Interviewer: The target is a pentapeptide repeat-containing protein from Actinomycetes: MFTDCKLVGSTFDRCTFDLATVEGGDWSFVALRRADLSRAAFTGARMREADLTQVRAAGAALRHLDLSGAQFAGADLSGADLRGSDLSALDPREVELAGAQVDVAQAVVLVTALGLRVGPEAAE

The starting design is a 68-residue minibinder: NDYDGVRFSRMSGVPNSDGTQTVTFVYVDADGNERSKSVTYEPDDPDAKDKIKAAVDDIAAEQRAAAQ

Folding the sequences together gives this model.
Amino acid sequence: MFTDCKLVGSTFDRCTFDLATVEGGDWSFVALRRADLSRAAFTGARMREADLTQVRAAGAALRHLDLSGAQFAGADLSGADLRGSDLSALDPREVELAGAQVDVAQAVVLVTALGLRVGPEAAE
Amino acid sequence: NDYDGVRFSRMSGVPNSDGTQTVTFVYVDADGNERSKSVTYEPDDPDAKDKIKAAVDDIAAEQRAAAQ
């Protein structure tokens, strides 16, 4: 259990978060490259510019996260619950998203990440 | 959970030769059947987000429905 932890800039590359729960706190700039989050739940944390490249997060709960500027290349997010998280930095062409759960606003964001325009640019 | 969500198997999009764009969502409905839904829209349409939202809402409803 990680409740309201300040772990800014910490490195967890290739770590396994087995049945770990994270609630709130500041995880900005953390490195989680190739970490295994498949049995983890992250909720409500600030994770600005976190490095999630090649993370194994199939089925993970990644809810209500500030992921602005985060890196996702090569991540496996299949079946993950992403609702409420900022997906603006996520490129759907670089990640596995099959079966991931998103809300309607996130679906629109993901459409724009495919390189498509969705309405006037100022309305985003 | 506190709010409804939607799950896609795939999403894709292409610009069309007439200047519109088409987004296609592939998904699995509540019965386990794979389905697809496409939205074609003008990229600068002020209602473009609403058109996509409507399609996504329909998909979410299909995923919540009891077997028909």

How does it sit?

Designer: Its first strand pairs with the target's strand around G99 to V102. Its sheet and helix cover the target's helix from V104 to L114, while binder residues 41 to 46 meet the loop from R117 to P120. All structures and binding effects here are computed, not measured.

Interviewer: The first mutant is G5W, where the binder's first strand grazes target R83, Q101 and V102.

Designer: Predicted affinity is lower. Tryptophan rests on R83 and Q101, but binder V6 stops packing against V102, so the bulk may disturb its neighbor.

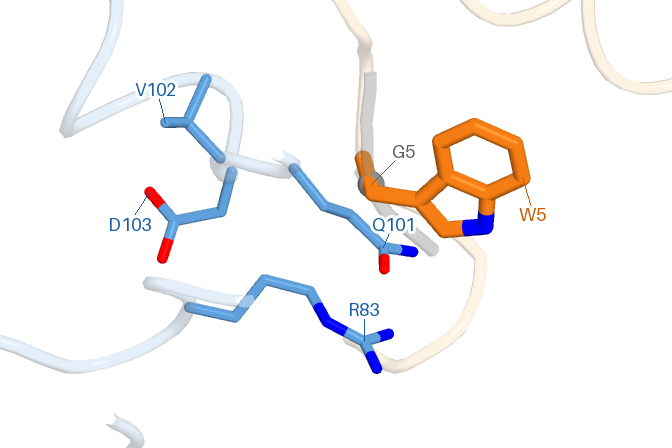
G5W near target R83, Q101 and V102, with the old side chain gray, the new orange and the target blue. In every panel, a dashed line is a polar contact in that particular model; the discussion ignores those that don't recur across predictions.

Interviewer: Next are Y3P, R7Y, S12A and Y41F. Y3 hydrogen-bonds to target H64 and R83, R7 to G99 and Q101, and Y41 to R117's backbone. S12 skims L114.

Designer: This mutant has lower predicted affinity. The hydrogen bonds to H64, G99 and R117 disappear, the last because phenylalanine lacks a hydroxyl. Any of those losses could contribute.

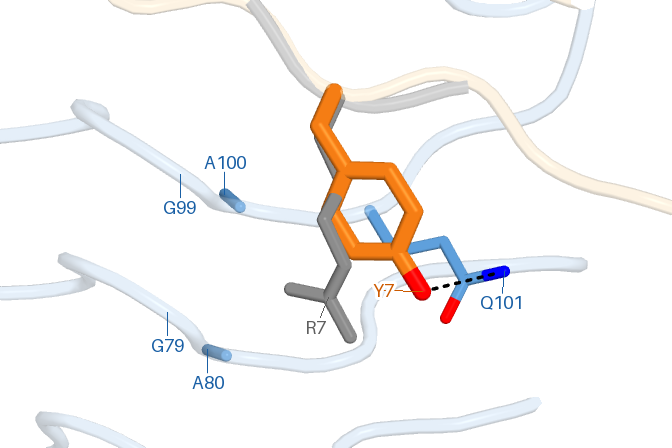
R7Y beside target G99, A100 and Q101.

Interviewer: What about Y3W, D44E, K53W and D57Q? Y3 lies against target H64 and R83, D44 forms a salt bridge with R117, and helix residues K53 and D57 touch V104, the latter faintly.

Designer: Predicted affinity is about the same, so the parent sequence stays. The binder sits differently, though, with E44 pairing with target K6 and W53 against T11, which says little about the original site.

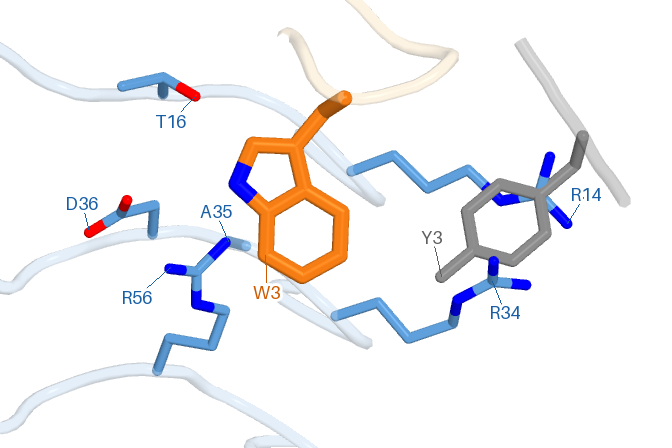
Y3W near target R14, T16 and R34, with the old binder overlaid on the new pose.

Interviewer: And S9I, P15N, F25W and V56W? S9 brushes target A98 and G99, P15 has no lasting contact, F25 meets V111, and V56 meets V104 and A107.

Designer: Predicted affinity is far lower, with no reliable placement. The tryptophans may crowd the target's helix, but neither is tested alone.

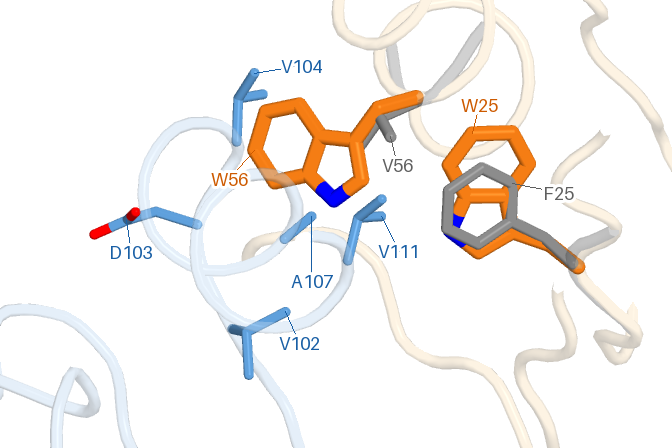
V56W and F25W near target V104, A107 and V111, overlaid on the earlier pose.

Interviewer: P46V changes a loop proline that rests on target P120.

Designer: Predicted affinity is higher, and this becomes the parent sequence. Valine hardly reaches P120, so the contacts don't explain the gain. Replacing the rigid proline might let the loop settle differently.

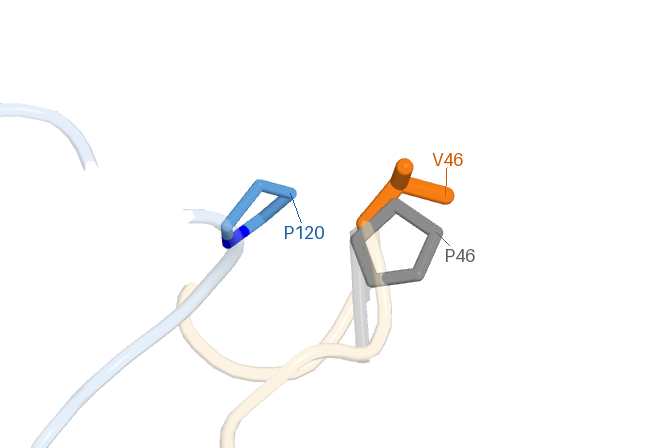
P46V beside target P120.

Interviewer: Now D4F, R7L, F8S and Y41T. D4 grazes target R83, V102 and D103, and R7 bonds to G99 and Q101. F8 pairs with G99 and touches A107, while Y41 holds R117 and V118.

Designer: Together they give much lower predicted affinity and no dependable pose. Trading aromatic rings for small polar groups plausibly hollows out the interface, although the swaps can't be separated.

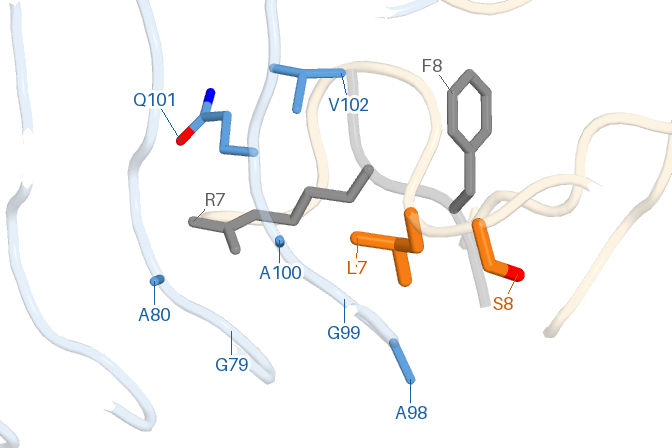
R7L and F8S near target G99 to V102, overlaid on the earlier pose.

Interviewer: How does V56T fare alone? That helix valine sits against target V104 and A107.

Designer: Predicted affinity is far lower. The binder shifts to another pose, where T56 just brushes target F12. Threonine is nearly valine's shape, so the likely problem is placing a hydroxyl against a nonpolar patch.

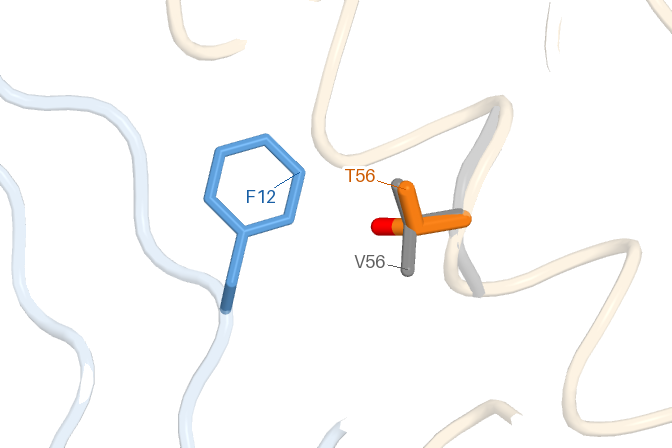
V56T near target F12, with the old binder overlaid on the new pose.

Interviewer: Then Y3S. In the current parent sequence, Y3 no longer touches the target consistently.

Designer: Predicted affinity is essentially unchanged, and the swap isn't kept. Serine makes no stable contact either, though binder V23 picks up target L116. The ring seems dispensable here.

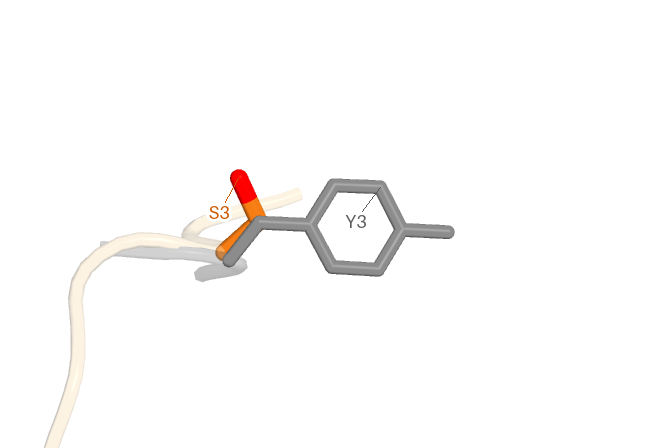
Y3S, with no target residue close enough to draw.

Interviewer: Suppose Y3S comes with R7I, S9N and D57R. R7 bonds to target G99 and Q101, S9 skims A98 and G99, and D57 skims V104.

Designer: The result is higher predicted affinity, and all four enter the parent sequence. I7 gives up the hydrogen bonds but still lies against G99 and Q101, N9 touches only lightly, and R57 rests on V104. Binder F8 gains V102, while M11 loses V111. Isoleucine suits strands and arginine's long stem can cover a valine, so both may help, but neither is isolated.

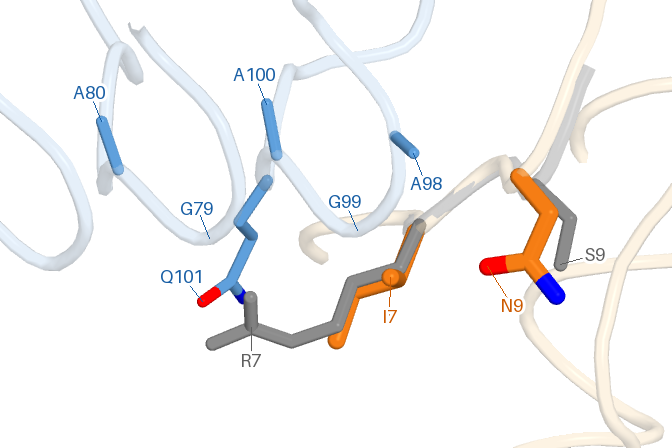
R7I and S9N along target A98 to Q101.

Interviewer: What does D44E do by itself to the salt bridge with target R117?

Designer: Predicted affinity holds about level, so D44 stays. Glutamate keeps the bridge, while binder K49 loses contact with V118. Either acid apparently reaches the flexible arginine.

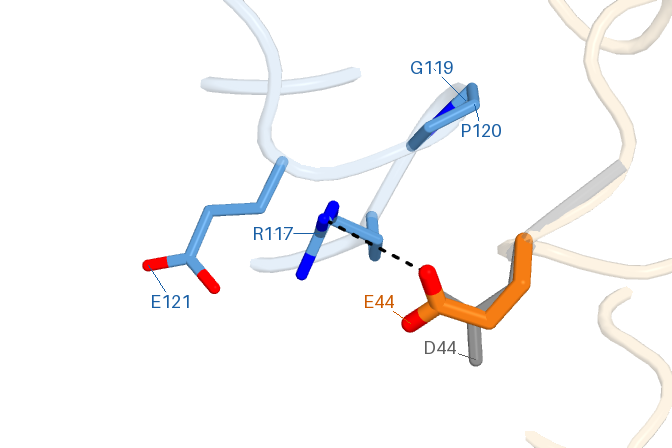
D44E near target R117, G119 and P120.

Interviewer: Next is V6F. That strand valine both packs against target V102 and pairs with its backbone.

Designer: Predicted affinity comes out higher, making this the parent sequence. F6 keeps those contacts and adds D103 and A107. Binder D2 now makes backbone hydrogen bonds with V104 and A105, and D4 with V104, although F8 loses A107 and F25 loses V111. The ring probably fills space where the target's strand meets its helix, helping the binder's N-terminus settle.

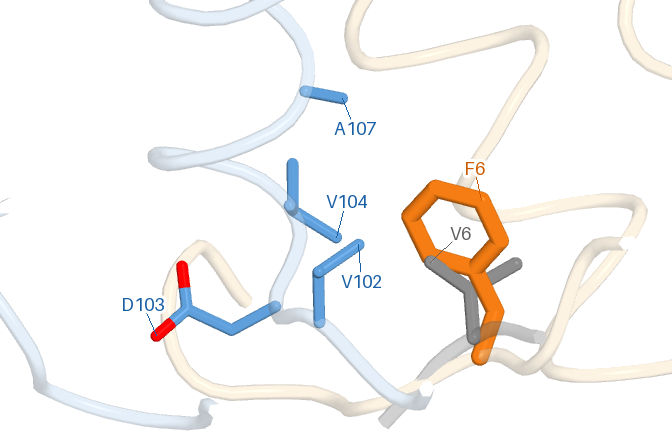
V6F beside target V102, D103, V104 and A107.

Interviewer: Consider N9E, Y41R, A48G and K53H. N9 now bonds to target G99's backbone and Y41 to R117's. Y41 and A48 touch V118, and K53 covers V104 and V108.

Designer: Far lower predicted affinity follows, without a trustworthy pose. Arginine beside R117 could be repelled, and glycine could loosen the binder's helix, but the cause is unresolved.

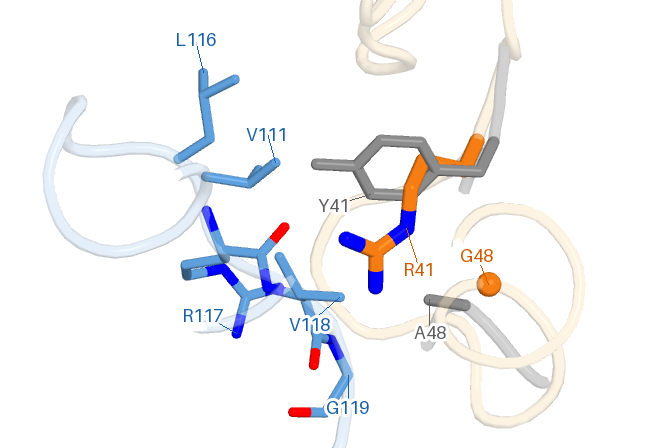
Y41R and A48G near target R117 and V118, overlaid on the earlier pose.

Interviewer: And I7D, S12A, S17A and K51R? I7 lies against target G99 and Q101, S12 grazes L114, and the others make no regular contact.

Designer: Predicted affinity is much lower, and the placement is uncertain. I suspect I7D, since aspartate is charged and favors strands poorly, but it isn't tested alone.

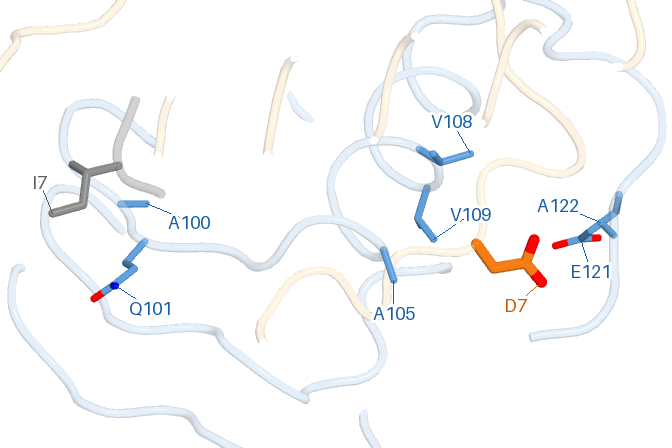
I7D overlaid on the earlier pose, with target residues including A100, Q101 and V108.

Interviewer: Q21I alters a glutamine in the second strand that leans on target L116.

Designer: That swap alone leaves predicted affinity far lower, with no convincing pose. Glutamine also bonds to R117's backbone in the starting design, so this spot may need a slim, polar-tipped side chain. The parent sequence's contacts don't explain so large a loss.

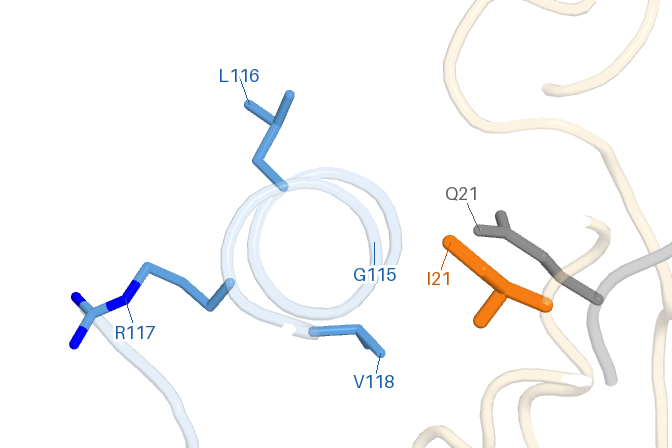
Q21I near target L116, R117 and V118.

Interviewer: What of D2Y, I7V, F8H and K53E? D2's backbone bonds to target V104 and A105, and I7 touches G99 and Q101. F8 nestles among L97, V102 and L110, and K53 covers V104 and V108.

Designer: Predicted affinity is far lower here, and no pose is credible. Polar histidine may suit F8's greasy pocket badly, though the other swaps could contribute.

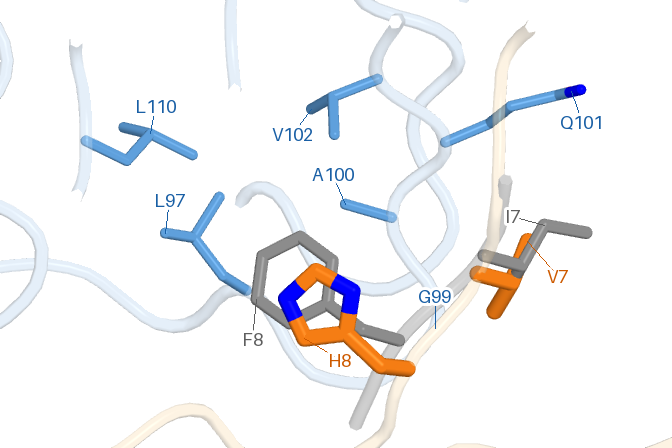
F8H and I7V near target L97, Q101, V102 and L110, overlaid on the earlier pose.

Interviewer: G5T replaces the glycine that skims target R83 and Q101 to D103.

Designer: There is no real change in predicted affinity, so glycine stays. Threonine contacts R83, Q101 and D103 and hydrogen-bonds to Q101. Given tryptophan's result in the starting design, the position seems to tolerate a small side chain better than a bulky one.

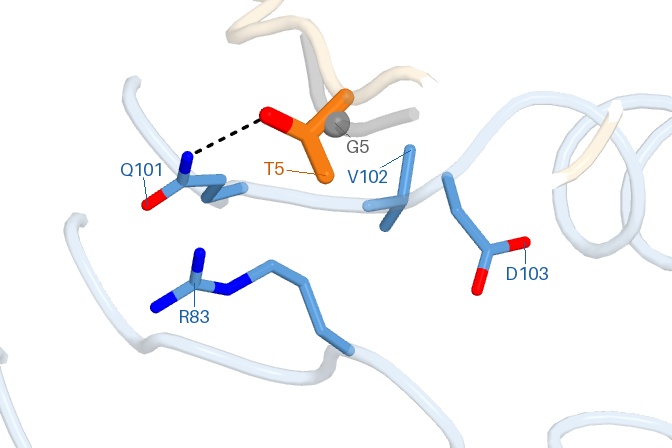
G5T beside target R83, Q101 and D103.

Interviewer: Which design is best overall?

Designer: The one carrying Y3S, V6F, R7I, S9N, P46V and D57R, with far higher predicted affinity than the start and a confidently modelled interface: NDSDGFIFNRMSGVPNSDGTQTVTFVYVDADGNERSKSVTYEPDDVDAKDKIKAAVRDIAAEQRAAAQ

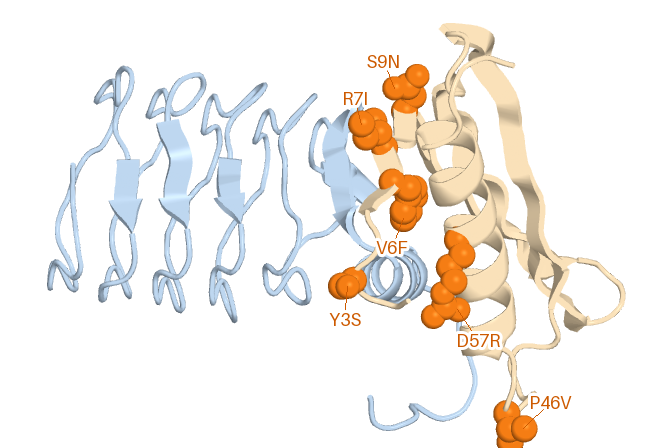
The final complex, with the target pale blue, the binder pale orange and changed side chains as orange spheres.

Interviewer: So what does this target want from a binder?

Designer: The predictions favor a strand paired with target G99 to V102, with further backbone bonds to V104 and A105. Phenylalanine at binder position 6 fills in beside A107, and another at 8 sits among L97, V102 and L110, with isoleucine between them.

The target's helix takes nonpolar cover from binder M11, V23, I52 and V56, plus the stems of K49, K53 and R57. Along target L116 to V118, the favored arrangement keeps glutamine at binder position 21, tyrosine at 41 and either acid at 44, with valine preferred to proline at 46.

Single swaps argue against tryptophan at 5, isoleucine at 21 and threonine at 56. Less certainly, since the evidence comes from combined swaps, the predictions discourage aspartate at 7, polar residues at 8 and replacing Y41.